# Mutating a minibinder against a DUF2007 domain-containing protein

The target is a DUF2007 domain-containing protein from the FCB group.

Target sequence: MQEDFVEASETTLVTVLNVNNPADIALAKSILDDAKIRHMVKGDRVLQDLYGMGQVEIQVFASDAERARGLLSDI

Starting binder: SRRRRIIRIFYRILRELEDRVAENEDISEDELEELAREYSPDEARILIRALREFLEEYKGSKGSPKFREAVAMVIDVLDRLAQ

Here is the predicted structure of the unmutated complex.
Amino acid sequence: MQEDFVEASETTLVTVLNVNNPADIALAKSILDDAKIRHMVKGDRVLQDLYGMGQVEIQVFASDAERARGLLSDI
Amino acid sequence: SRRRRIIRIFYRILRELEDRVAENEDISEDELEELAREYSPDEARILIRALREFLEEYKGSKGSPKFREAVAMVIDVLDRLAQ
Repeated sequence: MQEDFVEASETTLVTVLNVNNPADIALAKSILDDAKIRHMVKGDRVLQDLYGMGQVEIQVFASDAERARGLLSDI
Repeated sequence: SRRRRIIRIFYRILRELEDRVAENEDISEDELEELAREYSPDEARILIRALREFLEEYKGSKGSPKFREAVAMVIDVLDRLAQ
């Protein structure tokens, strides 16, 4: 509950896309790089590569989230 | 939208390259140049960056050397045309 009331800040990361393959990851990163949006990829790439398990999360700072989601809407 | 088009083209390129490498077929630079003329410089830039990121994600030691070379060739052609 209290963590929901922590104000979104420049350091708060939010997930804007879930992807599960290297091509989707590469494409998402390229789009965000082109828009100059800093991002992080969260998830075990080794687990994804070896077992096809789980999602890899593309995260951006909360202040960029709306723009990032718009840019990635077709992936 | 333009981004949807770029996304579809990105996957089409990868699939086409994989198929041609598997069948020992070359990819003509003329074909790539014709394809590239249909894209804006902004679209080409995103495609080039995405292909480069894909090579990083693809884990070169486990992939086909011919496929990696084909992807690199596409990058080079697109780079030249985006000048």

All structures and binding effects described here come from computation, not from experiment.

## A50H

The starting binder serves as the first parent. Its A50 rests against target L27, and its backbone hydrogen-bonds to target S30. What happens with histidine in this position?

Predicted affinity is far lower, and the design cannot be placed on the target with confidence. Alanine probably lets helix 3 approach closely, leaving too little room for a ring. The parent keeps A50.

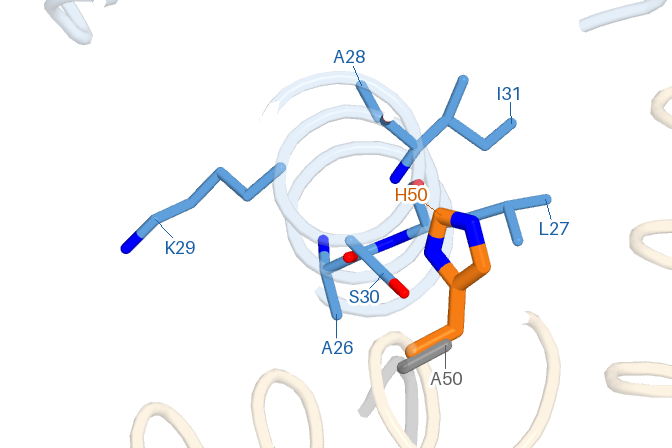
A50H is overlaid on the parent's pose near target L27 and S30, with the old side chain gray, the new one orange and target residues blue. Each close-up shows one of several predicted models, with close polar atoms joined by dashes; the discussion ignores those that don't recur across predictions.

## R4T

In helix 1, binder R4 lies against target D74 and forms a salt bridge with it. How does a short, neutral threonine compare?

The two designs have about the same predicted affinity. T4 touches and hydrogen-bonds to target D74, which may make up for the salt bridge. Binder S1 loses its hydrogen bond to that aspartate, while binder I7 gains contact with target I31. The mutation is not kept.

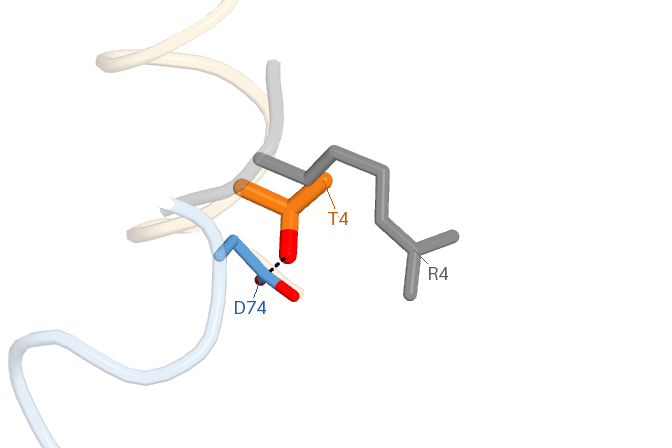
The binder's R4T mutation is shown beside target D74.

## F10H

Binder F10, in helix 1, sits on target A23 and L27. What follows from exchanging its ring for that of histidine?

The exchange gives much lower predicted affinity, with no reliable bound arrangement. Histidine is smaller and more polar, so it likely makes a poor cover for these nonpolar side chains. F10 stays.

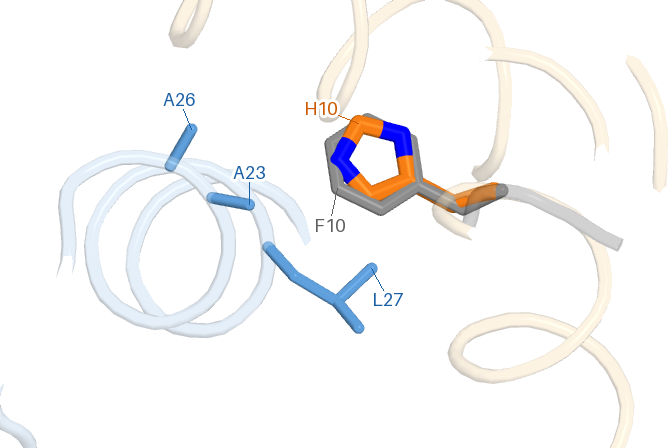
F10H is superimposed on the parent's pose by target A23, A26 and L27.

## S1D

At the binder's N-terminus, S1 hydrogen-bonds to target D74. How does aspartate fare there?

Predicted affinity hardly moves. D1 has no lasting contact with the target, and binder I7 picks up target I31. The terminal hydrogen bond seems to contribute little, and the parent is unchanged.

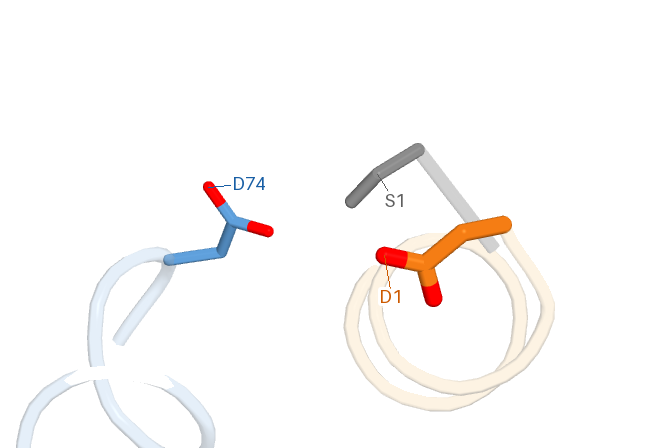
S1D appears with target D74.

## Y11I

Binder Y11, in helix 1, contacts target A23 and L27 and hydrogen-bonds to target D24. What does a purely hydrophobic isoleucine do here?

This design is far lower in predicted affinity and yields no trustworthy complex. Isoleucine cannot donate a side-chain hydrogen bond, so leaving target D24 without a partner is a plausible cause, though the change in shape could also matter. The mutation is dropped.

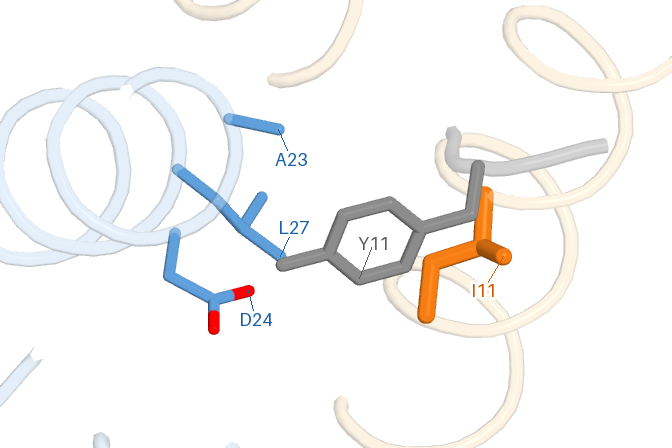
Y11I is shown near target A23, D24 and L27.

## R3H, A50L and E53D

Binder R3 touches target I31 and L71, hydrogen-bonding to the latter's backbone, and binder A50 meets target L27 and S30. Binder E53 touches target A26, forms a salt bridge with target K29 and lies near the like charge of target D33. What is the effect of mutating all three?

Together the mutations lower predicted affinity sharply, and the binding geometry becomes uncertain. Crowding by leucine at position 50 would agree with A50H, but the effects cannot be separated. None is carried forward.

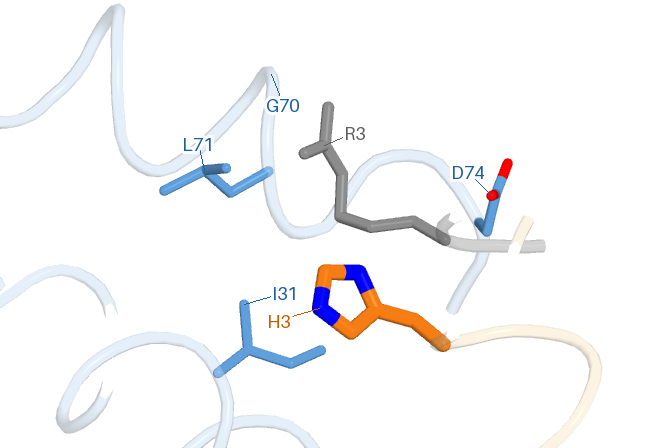
R3H is shown among target I31, G70, L71 and D74.

## Y11H

Binder Y11 offers its ring to target A23 and L27 and its hydroxyl to target D24. How does histidine perform in its place?

There is little change in predicted affinity. H11 gives up the nonpolar contacts but retains the hydrogen bond to target D24. Set beside Y11I, this suggests that a polar partner for the aspartate matters more than the packing. The parent retains Y11.

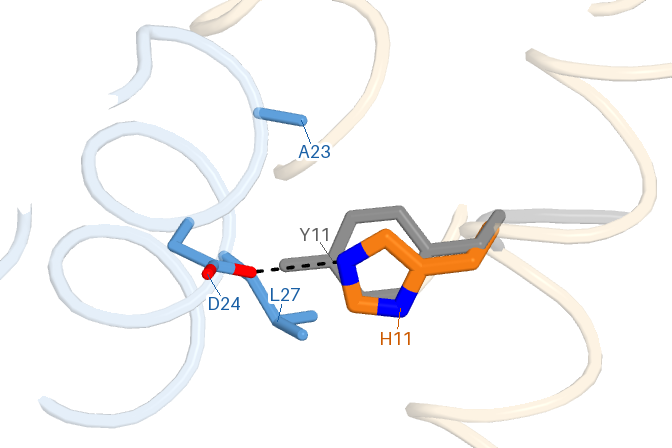
Y11H is drawn with target A23, D24 and L27.

## R49K

In helix 3, binder R49 runs along target S30, D33 and D34, making a salt bridge with D34. What changes when lysine carries the positive charge?

Predicted affinity stays about level. K49 contacts target S30 and D33 and moves the salt bridge to D33, so either aspartate appears to serve as a partner. Binder I7 gains target I31, and binder S1 loses its hydrogen bond to target D74. The mutation is not adopted.

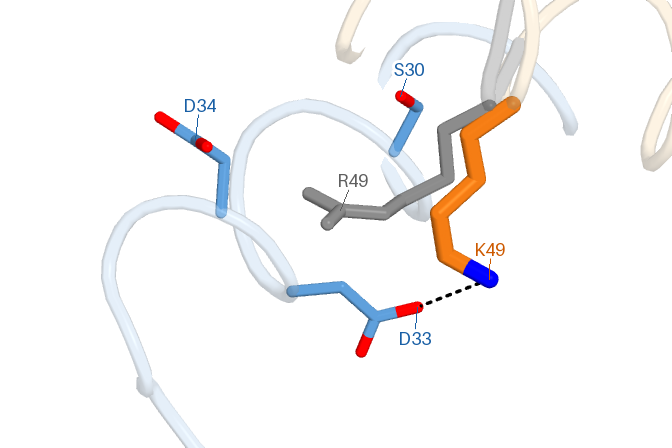
R49K is shown alongside target S30, D33 and D34.

## F10L

The ring of binder F10 covers target A23 and L27. How does leucine, an aliphatic hydrophobe, compare?

Leucine leaves predicted affinity far lower, without a dependable placement of the binder. Being nonpolar is apparently not enough, and the site may need the size or flat face of phenylalanine. The parent stands.

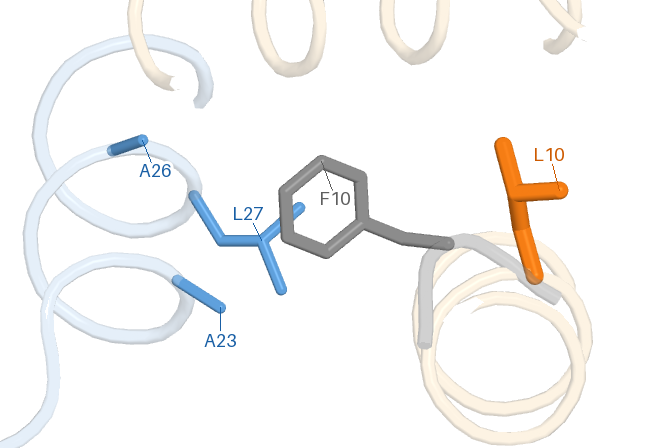
F10L appears next to target A23, A26 and L27.

## I7G, F54L and E57N

Binder I7 contacts target L27, D74 and I75, and binder F54 lies on target P22 and A23. Binder E57 touches target P22 and makes salt bridges with target K29 and R45. What happens when all three become smaller?

The design roughly matches the parent in predicted affinity. G7 only grazes target L27, L54 still meets target P22, and N57 has no persistent partner. Hydrogen bonds from binder S1 and R3 disappear, as does the close approach of binder E53 to target D33. Relief of that repulsion might offset some losses, but the contacts do not fully explain the tolerance. These mutations are not kept.

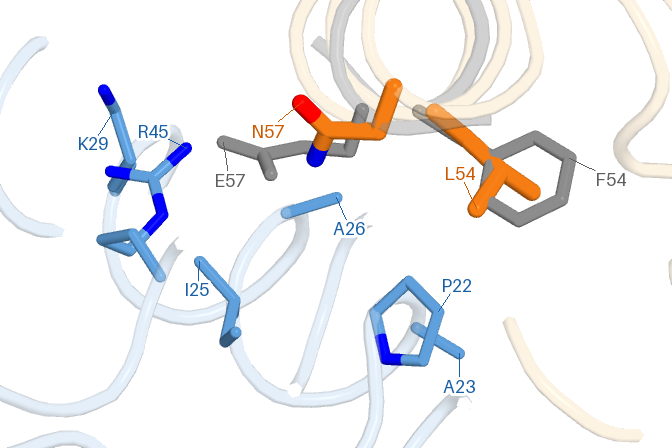
F54L and E57N are shown with target residues including P22, A23, K29 and R45.

## R3Q, R4K and F54Q

Binder R3 meets target I31 and L71, binder R4 pairs with target D74, and binder F54 covers target P22 and A23. How does the design respond to glutamine at positions 3 and 54 with lysine at 4?

Much lower predicted affinity results, and no bound structure emerges with confidence. Since R4T is tolerated and the design containing F54L holds level, a polar glutamine on the nonpolar patch is a reasonable suspect, though it is not tested alone. All three are discarded.

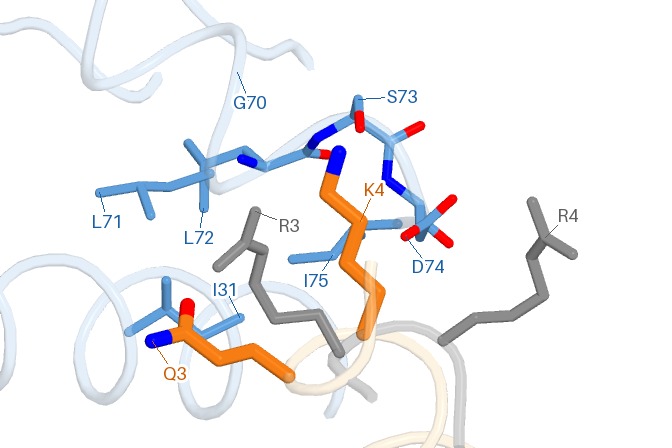
R4K and R3Q are overlaid on the parent's pose near target I31, L71 and D74.

## F10Q

What does a flexible glutamine do in place of binder F10, which rests on target A23 and L27?

Predicted affinity is again far lower, and the binder's position is unresolved. Histidine, leucine and glutamine all give this result, pointing to a need for a large, nonpolar aromatic ring. F10 remains.

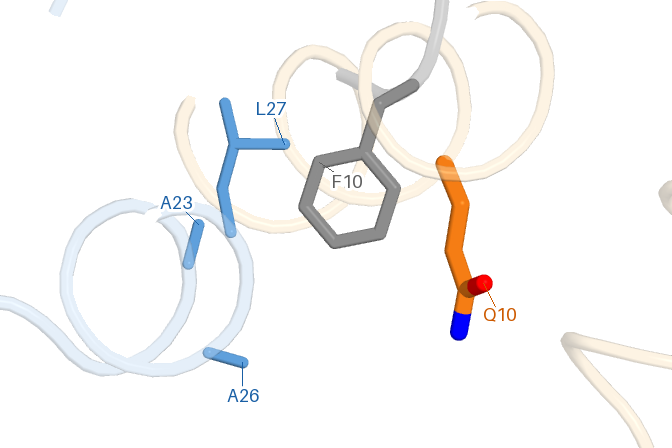
F10Q is drawn beside target A23, A26 and L27.

## S61M

Binder S61, in helix 3, has no consistent contact with the target. What comes of putting methionine there?

The design has higher predicted affinity and becomes the parent. M61 reaches target P22, probably extending the nonpolar contact that binder F54 makes there. Binder I7 trades target I75 for I31, and binder S1 loses its hydrogen bond to target D74. Similar shifts occur in designs with no gain, so the methionine's own contact is the likelier cause.

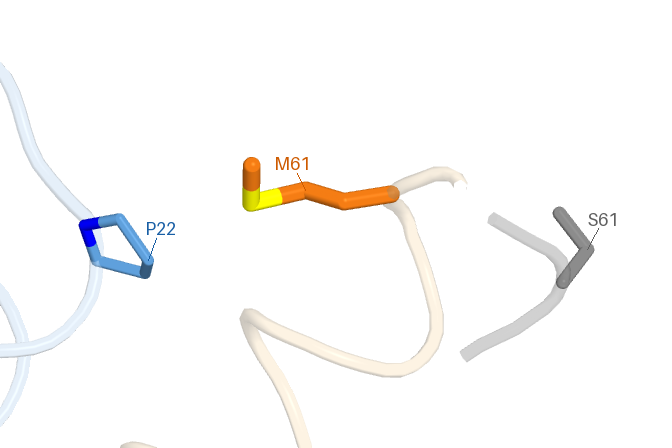
S61M is shown by target P22, with the earlier binder overlaid on the new pose.

## A50I

In the parent carrying M61, binder A50 still touches target L27 and hydrogen-bonds through its backbone to target S30. How does isoleucine fare?

It lowers predicted affinity. I50 keeps contact with target L27, but the backbone hydrogen bonds from binder positions 46 and 50 to target S30 are gone. Binder R45 also loses its salt bridge to target D34, and binder I7 leaves target I31. The extra bulk likely wedges helix 3 away, consistent with the other enlargements here. A50 is retained.

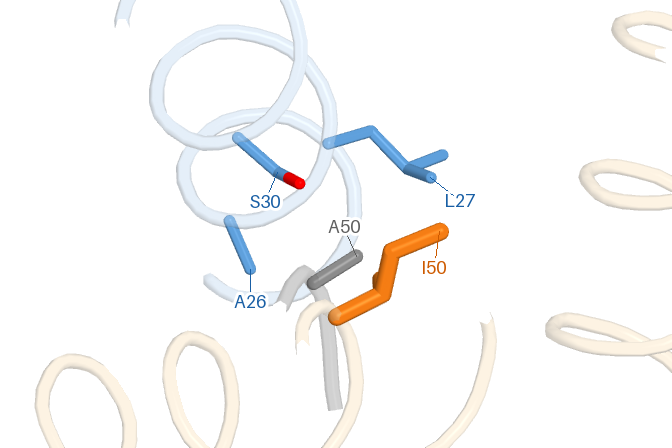
A50I appears with target A26, L27 and S30.

## L17I

Binder L17 lies in helix 1 and makes no sustained target contact. What is the effect of its isomer, isoleucine?

Predicted affinity is higher, so L17I joins S61M in the parent. I17 also stays off the target. Elsewhere, binder S1 gains side-chain and backbone hydrogen bonding with target D74, and binder R3 leaves target L71 for a salt bridge with target D34. Altered packing within the binder may reposition helix 1, although the contacts do not establish a cause.

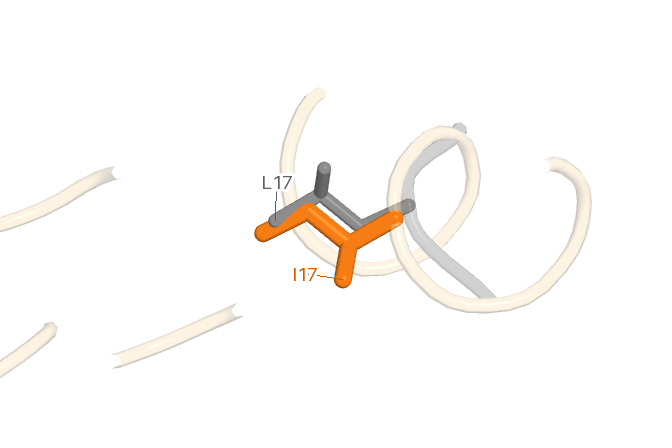
L17I is shown with no target residue near enough to draw.

## R45H

The binder's own R45, in helix 3, forms a salt bridge with target D34. What happens when it becomes histidine?

This design comes out lower in predicted affinity. H45 merely brushes target S30, and binder R49 loses its salt bridge to target D34 as well. Binder S1 loses its backbone hydrogen bond to target D74, while binder R3 regains contact with target L71. Histidine, shorter and mostly neutral, probably serves this acidic patch poorly. The parent keeps its arginine.

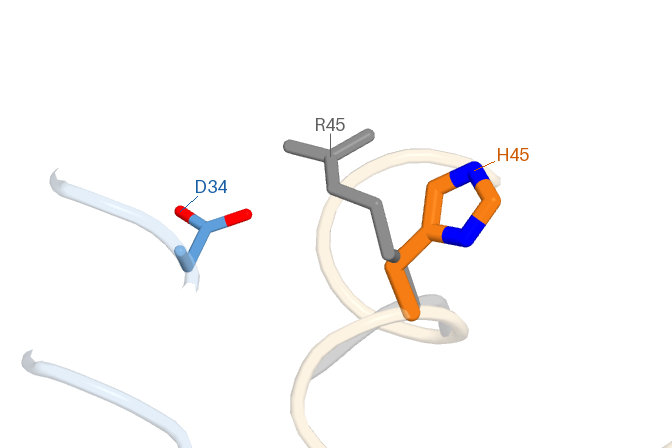
The binder's R45H mutation is drawn with target D34.

## R3L, Y11R and G60M

Binder R3 now touches target I31 and pairs with target D34. Binder Y11 contacts target A23, L27 and D24, while binder G60, in helix 3, just skims target D49. What do leucine, arginine and methionine at these respective positions do together?

The combination gives higher predicted affinity, and all three mutations are kept. L3 nestles against target I31 and L71, R11 forms a salt bridge with target D24, and M60 lightly touches target R45 and D49. Leucine plausibly suits its nonpolar neighbors, and arginine fits the apparent need for a hydrogen-bond donor at position 11. No single mutation can be credited with the gain.

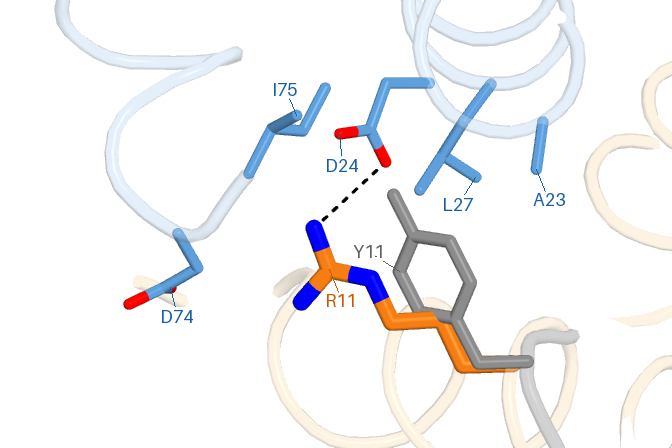
Y11R is shown with target residues including A23, D24 and L27.

## The design with R3L, Y11R, L17I, G60M and S61M

This last design is the best overall, with far higher predicted affinity than the starting binder and a confidently modelled interface.

Final sequence: SRLRRIIRIFRRILREIEDRVAENEDISEDELEELAREYSPDEARILIRALREFLEEYKMMKGSPKFREAVAMVIDVLDRLAQ

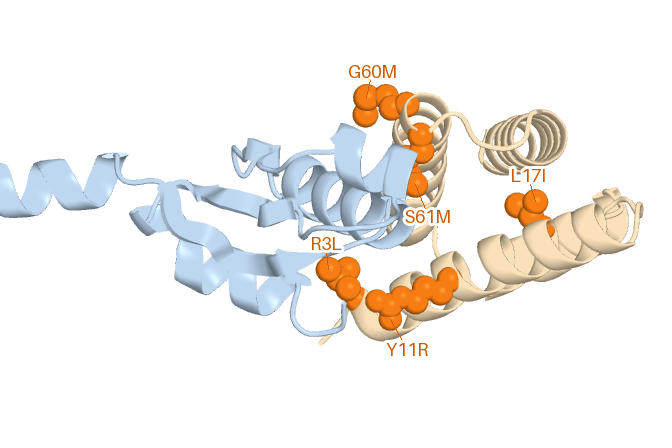
The whole final complex has the target in pale blue and the binder in pale orange, with the side chains that differ from the start as orange spheres.

## What the target wants from a binder

The predictions favor a close, nonpolar fit of binder helices 1 and 3 around target P22, A23 and L27. The clearest preferences are phenylalanine at binder position 10 and a small alanine at 50, which likely lets the backbone hydrogen-bond to target S30. Methionine at 61 extends the contact over target P22. Hydrophobic side chains at binder positions 3 and 54 also look suitable, though that evidence comes only from combined mutations. Away from the interface, isoleucine is favored over leucine at 17.

Around this center, the predictions favor partners for the target's acidic residues. Binder position 11 needs a donor that reaches target D24, such as tyrosine, histidine or arginine. Arginine at binder position 45 suits target D34, and either arginine or lysine serves at 49. Binder positions 1 and 4 are more forgiving, as are 7 and 57 in the one combination tried.

The changes to avoid in the binder, by these predictions, are a smaller or more polar residue at 10, added bulk at 50, a side chain that cannot hydrogen-bond at 11, and loss of the long, positively charged side chain at 45.